# Side-chain chemistry of a minibinder against a HEPN domain-containing protein

A surface that mixes hydrophobic, aromatic and charged groups poses a double problem: a binder has to cover the nonpolar parts while supplying partners for the polar groups it shields from water. The site examined here, on a HEPN domain-containing protein from Planctomycetota, was such a surface, made up of helices and flanking loops. All structures and binding effects described below were computed rather than measured.

Target sequence: MSLSDVQRRHIVEVRLANAEQMLVDASNMLDGGSLRSAANRCYYAVFYAASALAMRDNRTFHKHSGVISYFDAAYVKTGRLSKELGGIIRRAFDQRCETDYDDLVELRRDEVSETLQQARRFVAEVKSLLQTT

Starting sequence of the 69-residue minibinder: QSSSSISSSQRKKFRKALKQLIDMLRMELEIQRELQEDPSNTVPERIRYSASVIKFLIRLIIALIEEFQ

This is the structural model for those sequences.
């Protein structure tokens, strides 16, 4: 027995809603000067969006890197989404790994603002793809 | 019901579905723990915004186990 189509679609919808909420939180945290937290929410926004695509394809992973590798192989390498989105999620993942291990990494407001803009684009393009397919 | 009536193929599908749900649940719990540990999260509702997915996944796991019996 596998997940039903209804159950799978529900998880996809919740993951997209989570991605959108993460973008809202990132914007609020950026405005409040919580730069590390804002960048973290940008990562989870793109991660949840990529996870929604994986779930639509009935794929699950136990590591973040698995979701990212699947996104690249299934959507970027195939041309279904632009390679710019591959760069966005890869940079966000690499930055999360760096900030998790190095408390001395300082982020600038303009860098986090650009990260948020890229995360918004990522989520919007994934939503558009899910709606047309 | 007797477990001898359940095919090898159905047992394999059950294990795959169960692993799939457990992997999703573990990942959601890790994300929620990281968000809960963030000192910038001062509003309790925001640190719980993945809680509905966790509850849903737990309910699916229970239903899967009950259906397999």
């Amino acid at each position: 027995m596998s997940l039903s189509d209804v159950q799978r679609r529900h998880i996809v919808e919740v993951r997209l809603a989570n991605a959108e909420q993460m973008l809202v939180d990132a914007s609020n945290m950026l405005d409040g000067g919580s730069l590390r937290s804002a960048a973290n929410r940008c990562y989870y926004a793109v991660f949840y969006a990529a996870s929604a695509l994986a779930m639509r394809d009935n794929r699950t992973f136990h590591k973040h890197s698995g979701v990212i590798s699947y996104f690249d192989a299934a959507y970027v390498k195939t041309g279904r989404l632009s390679k710019e989105l591959g760069g966005i999620i890869r940079r966000a993942f690499d930055q999360r790994c760096e900030t998790d291990y190095d408390d001395l990494v300082e982020l600038r407001r303009d860098e986090v603002s650009e990260t948020l803009q890229q995360a918004r684009r990522f989520v919007a393009e994934v939503k558009s793809l899910l709606q047309t397919t | 019901q007797s477990s001898s009536s359940i095919s090898s193929s159905q047992r394999k599908k059950f294990r795959k579905a169960l692993k799939q749900l457990i992997d999703m649940l573990r990942m959601e719990l890790e994300i929620q723990r990281e968000l809960q540990e963030d000192p910038s999260n001062t509003v309790p509702e925001r640190i719980r915004y993945s809680a509905s997915v966790i509850k849903f996944l737990i309910r699916l796991i229970i239903a899967l186990i009950e259906e397999f019996q």

In the starting model, binder helix 1 ran from the target's N-terminus, past its T60–K63 loop, to its aromatic residues Y44, F47 and Y48. The binder's connecting loop met target S37 and R41, and helix 2 lay along target Q7, H10, I11 and V14. A script chose the changes, and each mutant was made from, and compared with, the best design so far.

## Helix 1 and the connecting loop

With the starting design as the baseline, Q20S, D38I and R46H together sharply lowered predicted affinity. Binder Q20 had hydrogen-bonded to target N58 and rested against L3 and T60. Binder D38 had formed a hydrogen bond with target S37 and a salt bridge with R41, whereas binder R46 had no stable partner. The mutant could not be placed reliably on the target. Isoleucine can make neither of the aspartate's polar interactions, and serine has less reach than glutamine, but the loss could not be assigned to one change.

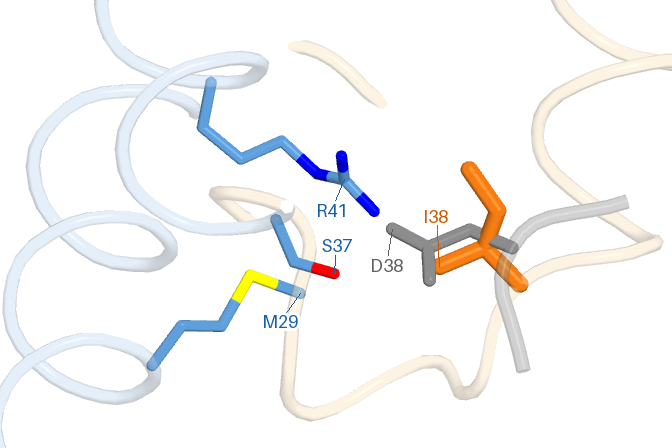
D38I, overlaid on the earlier pose near target S37 and R41, with the old side chain in gray, the new one in orange and target residues in blue. Each close-up shows one of several predicted models, with close polar atoms joined by dashes; the discussion ignores those that don't recur across predictions.

When the binder was modified through A17L, its predicted affinity rose. The alanine in helix 1 had only grazed target M1 and S2, whereas leucine packed against M1, S2 and L3. The larger nonpolar side chain probably filled space beside the target's N-terminus, outweighing the loss of packing between binder L21 and target L3. A17L was carried forward.

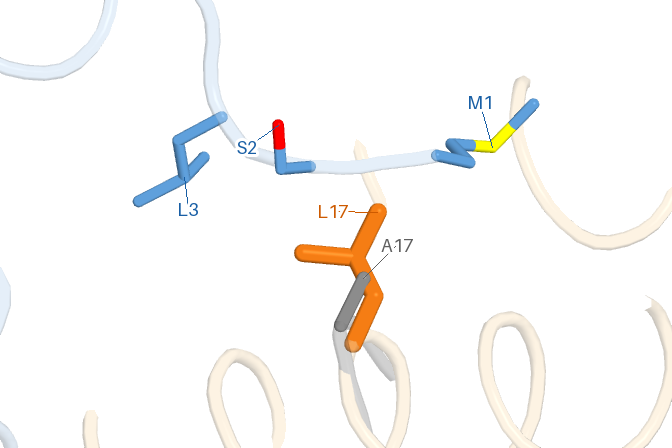
A17L beside target M1, S2 and L3.

Relative to the best design so far, M24A was predicted to bind worse. The methionine had extended from helix 1 to target I11, M55 and T60, while alanine made only glancing contact with R15 and T60. A long, flexible side chain can adapt to such a largely nonpolar patch, and shortening it probably left a gap.

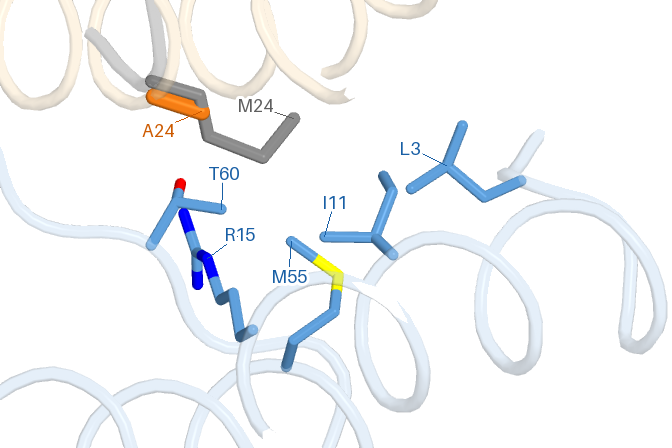
M24A with target I11, R15, M55 and T60.

As for E34G, the binder ended up with weaker predicted binding. Near the end of helix 1, the glutamate had hydrogen-bonded to target N40 and Y44, lain against the Y44 ring and formed a salt bridge with R96. Glycine offered only a backbone hydrogen bond to N40. The missing side-chain interactions were the likely cause, perhaps compounded by glycine's low helix propensity.

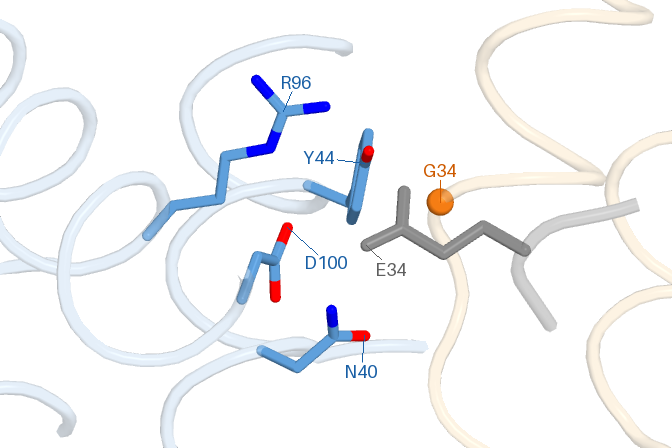
E34G with target N40, Y44 and R96.

E34Y, at the same position, appeared to impair binding in the model. Tyrosine packed against target Y44 and R96 but reproduced neither the glutamate's hydrogen bonds nor its salt bridge. This suggested that aromatic packing was an inadequate substitute for a carboxylate here.

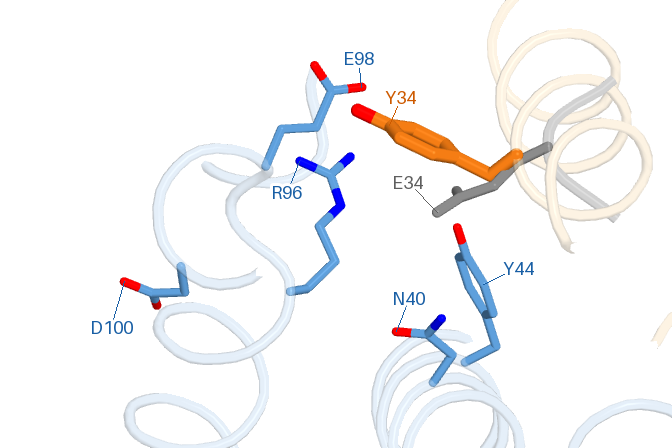
E34Y among target N40, Y44, R96 and D100.

With E28Y, S50F and E67V, the mutant ranked far below the best design so far in predicted binding. Binder E28 had formed a salt bridge with target R15 and had both hydrogen-bonded to and packed against Y48. On helix 2, S50 had brushed the same target tyrosine, and E67 had rested on target M1. No dependable binding geometry emerged. Placing two aromatic rings near Y48 may have crowded it while removing its polar partner, although the changes were not tested separately.

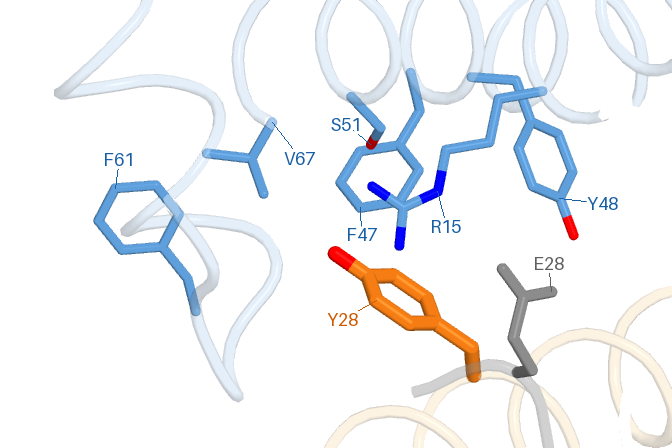
E28Y, overlaid on the earlier pose, with target R15, F47 and Y48.

Taking the best design so far as the baseline, M27S lowered computed affinity. The methionine had lain against target F47, H62, K63 and H64, where a loop leads into a helix. Serine made only marginal contact with target F61 and was probably too short and polar to cover these rings.

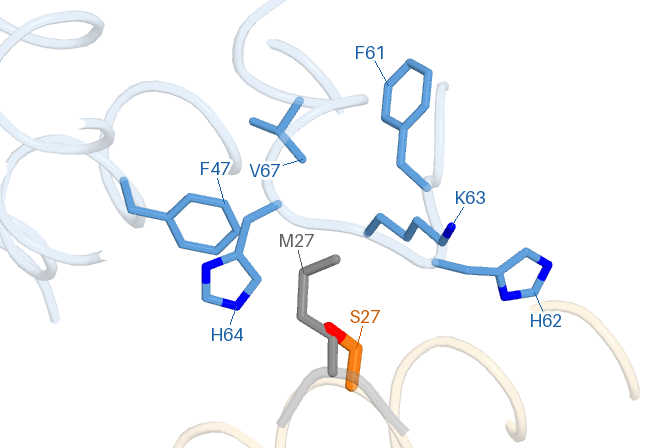
M27S with target F47, F61, H62, K63 and H64.

## Helix 2 and the acidic contacts

Modifying the binder through V53F raised its predicted affinity. Valine in helix 2 had contacted target V14, and phenylalanine reached both I11 and V14, plausibly burying more of this hydrophobic helix face. Other contacts shifted as well. Binder R46 took over a salt bridge to target D25 from binder R48, which also lost its packing against target Q21, and binder F56 lost contact with target Q7. V53F was retained alongside A17L.

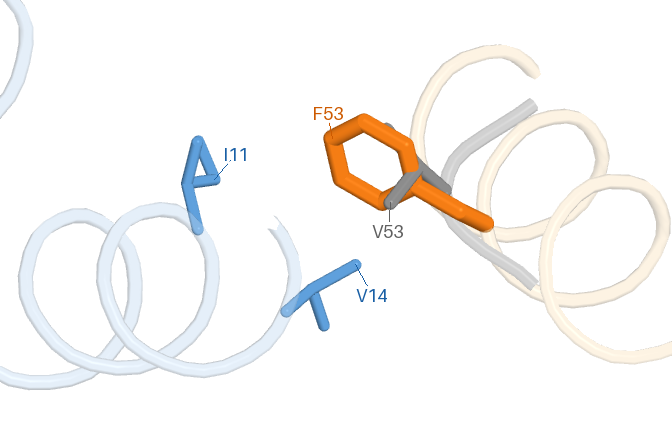
V53F beside target I11 and V14.

Compared with this new best design, E28D was expected to bind far worse. The glutamate had hydrogen-bonded to and packed against target Y48, and with aspartate the complex could not be modelled with confidence. Because the change preserved the charge and removed only a methylene group, reach appeared to matter at this position. Aspartate's poorer fit to helices may also have contributed.

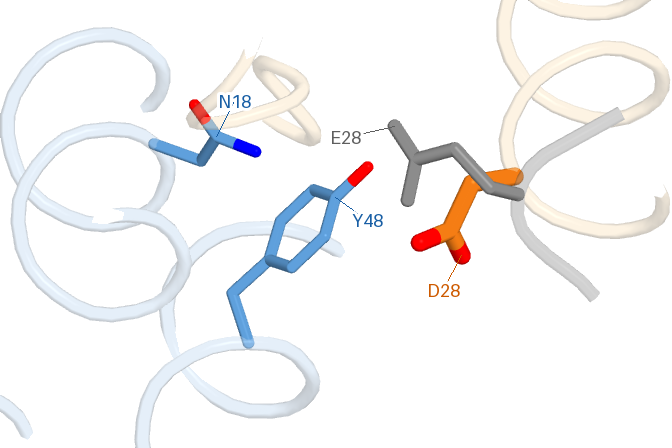
E28D, overlaid on the earlier pose, with target N18 and Y48.

As for L21N, D38E and F68Y, the binder ended up with much weaker predicted binding. Binder L21 and F68 had only skimmed target L3 and M1, respectively, while binder D38 had engaged target S37 and R41. The mutant's position on the target was uncertain. Glutamate may have carried the charge too far from the loop, or asparagine may have destabilized helix 1, but the contacts did not distinguish these possibilities.

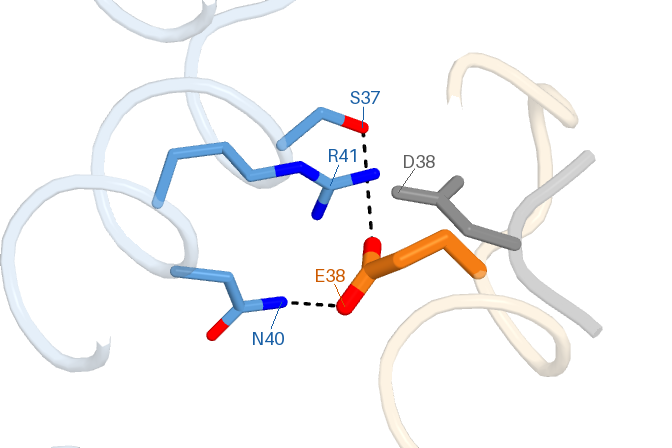
D38E with target S37, N40 and R41.

L60V appeared to have no appreciable effect on modelled binding. Both leucine and valine packed against target Q7, suggesting that the smaller aliphatic side chain was sufficient for this helix 2 contact. The change was not carried forward.

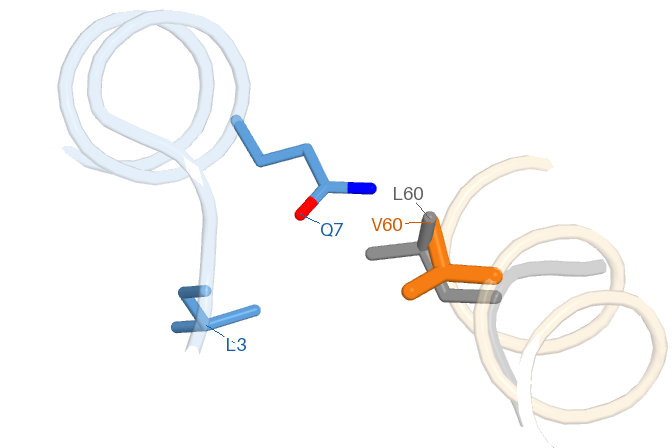
L60V near target L3 and Q7.

## The contact face of helix 1

With Q20M, M24I and Q32N, the mutant was predicted to rank far below the best design so far. Binder Q20 had hydrogen-bonded to target N58 and touched T60, binder M24 had packed against target I11 and T60, and binder Q32 had made no persistent contact. No reliable complex was obtained. Methionine lacks glutamine's amide, and β-branched isoleucine is shorter and less adaptable than methionine, so either interface change could have contributed.

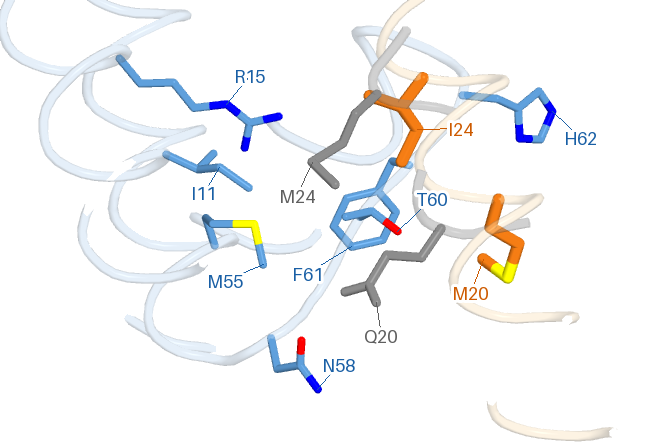
M24I and Q20M, overlaid on the earlier pose, with target I11, M55, N58 and T60.

Against the same baseline, E34I greatly lowered predicted affinity. Although it lay near the like charge of target D100, the glutamate had maintained its hydrogen bond and packing with Y44 and its salt bridge with R96. The isoleucine mutant had no well-defined placement. Together with the glycine and tyrosine results, this suggested that the carboxylate's interactions were worth more than any relief of repulsion from D100.

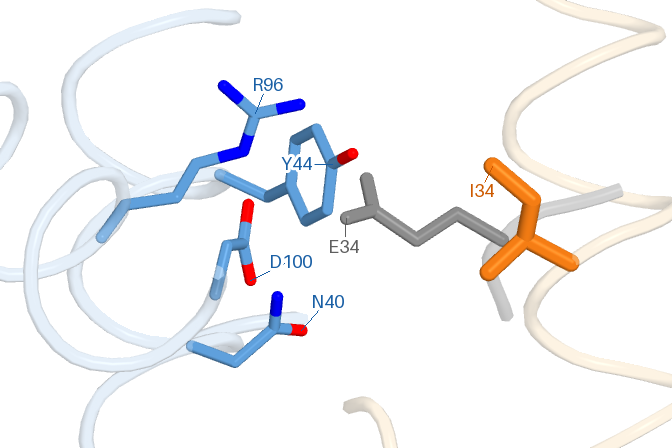
E34I, overlaid on the earlier pose, with target Y44, R96 and D100.

When the binder was modified through D23E, M24I and R46T, its computed affinity fell steeply. Binder D23 had rested against target H62, and binder M24 against target I11 and T60. Binder R46 had packed against target Q21 and D25, forming a salt bridge with the latter. The model was too uncertain to reveal new contacts. M24I had now appeared in two strongly disfavored mutants, consistent with a preference for methionine, but it had not been isolated in either.

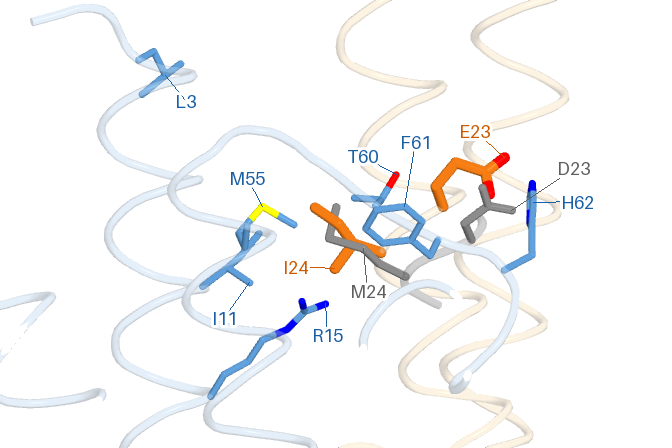
M24I and D23E with target I11, M55, T60 and H62.

Relative to the best design so far, the mutant carrying Q20F, R26K and F68I was predicted to bind worse. Phenylalanine at position 20 spread across target L3, M55, N58, R59 and T60 but gave up the hydrogen bond to N58. Neither residue at binder position 26 engaged the target steadily, and position 68 lost its faint contact with target M1. Elsewhere, binder M27 gained packing against target H64, while binder L64 lost contact with target M1. Broader packing at position 20 thus did not ensure a better design, and the responsible change remained unclear.

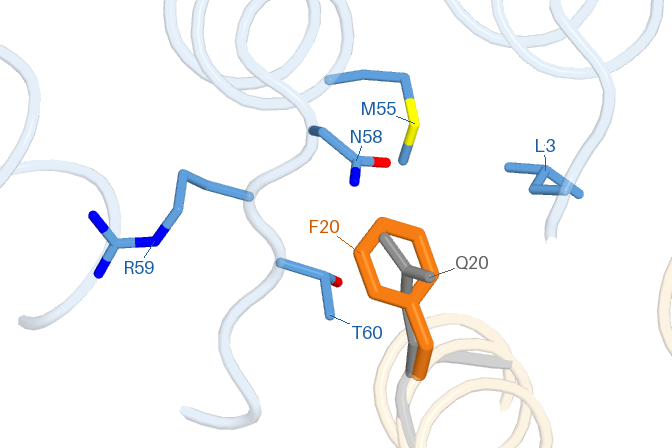
Q20F with target L3, M55, N58, R59 and T60.

## The two ends of the interface

As for V43P, R46T and Y49Q, the binder ended up with stronger predicted binding. In the connecting loop, proline packed against target D25, which valine had scarcely reached. On helix 2, threonine kept the contact with target Q21 and replaced the arginine's salt bridge to D25 with a hydrogen bond. Binder Y49 had lain against target N18 and Q21, whereas glutamine hydrogen-bonded to N18 and to the backbone of target A17. Elsewhere, binder E30 gained a salt bridge with target R96, binder T42 a hydrogen bond with target R41, and binder F53 packing against target R15, while binder Q20 lost its hydrogen bond to target N58.

Smaller hydrogen-bonding side chains may have suited this polar stretch of the target, and proline may have stiffened the loop. No single change could be credited, and R46T had also occurred in a strongly disfavored combination. All three changes were carried forward.

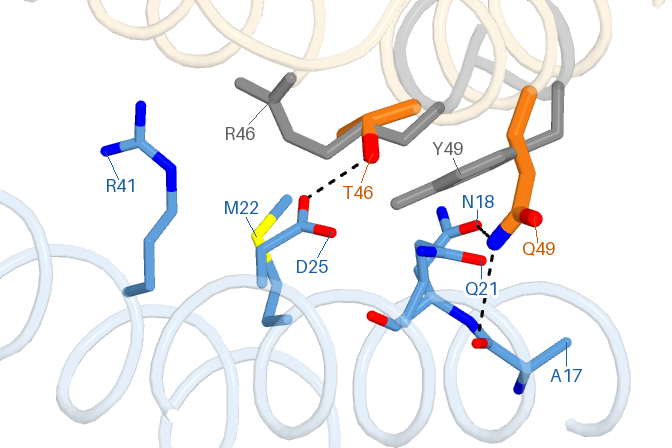
Y49Q and R46T with target A17, N18, Q21 and D25.

K13Q appeared to leave predicted binding essentially unchanged. The lysine in helix 1 had made slight contact with target M1, and glutamine packed against it more fully. That contact, at the edge of the site, seemed to add little, and the change was not kept.

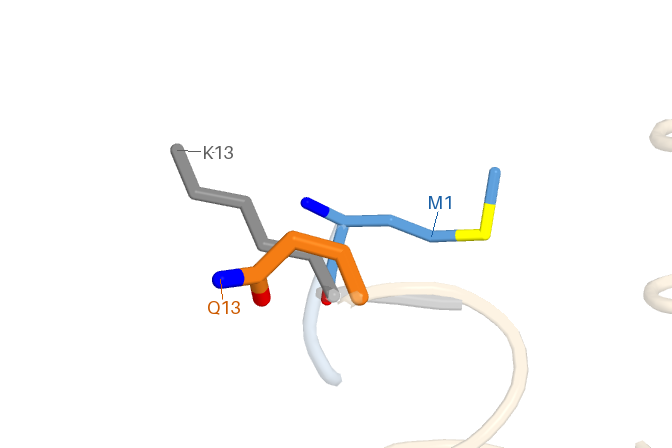
K13Q beside target M1.

## The interface as a whole

The best design overall carried A17L, V43P, R46T, Y49Q and V53F. It ranked far above the starting design in predicted binding, and its interface was modelled with confidence.

Final sequence: QSSSSISSSQRKKFRKLLKQLIDMLRMELEIQRELQEDPSNTPPETIRQSASFIKFLIRLIIALIEEFQ

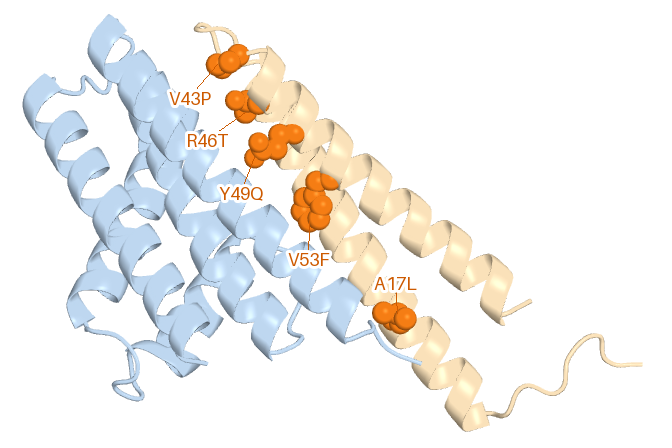
The final complex, with the target in pale blue, the binder in pale orange and side chains that differ from the start as orange spheres.

The predictions favored substantial nonpolar side chains on both binder helices: leucine at 17 against the target's N-terminus, methionine at 24 against target I11, M55 and T60, methionine at 27 against target F47, H62 and K63, and phenylalanine at 53 over target I11 and V14. They also favored glutamate at 28, reaching target Y48, and at 34, engaging target Y44 and R96. Support for the loop end came only from combined changes. There, the favored design had aspartate at 38 facing target S37 and R41, with proline at 43, threonine at 46 and glutamine at 49 along the target's A17–D25 stretch.

Valine at 60 and glutamine at 13 were tolerated without predicted benefit. The predictions argued against truncating either methionine, shortening E28, or exchanging E34 for glycine, tyrosine or isoleucine. Combinations that replaced binder Q20 or D38, or introduced M24I, were also disfavored, although their individual costs remained unresolved.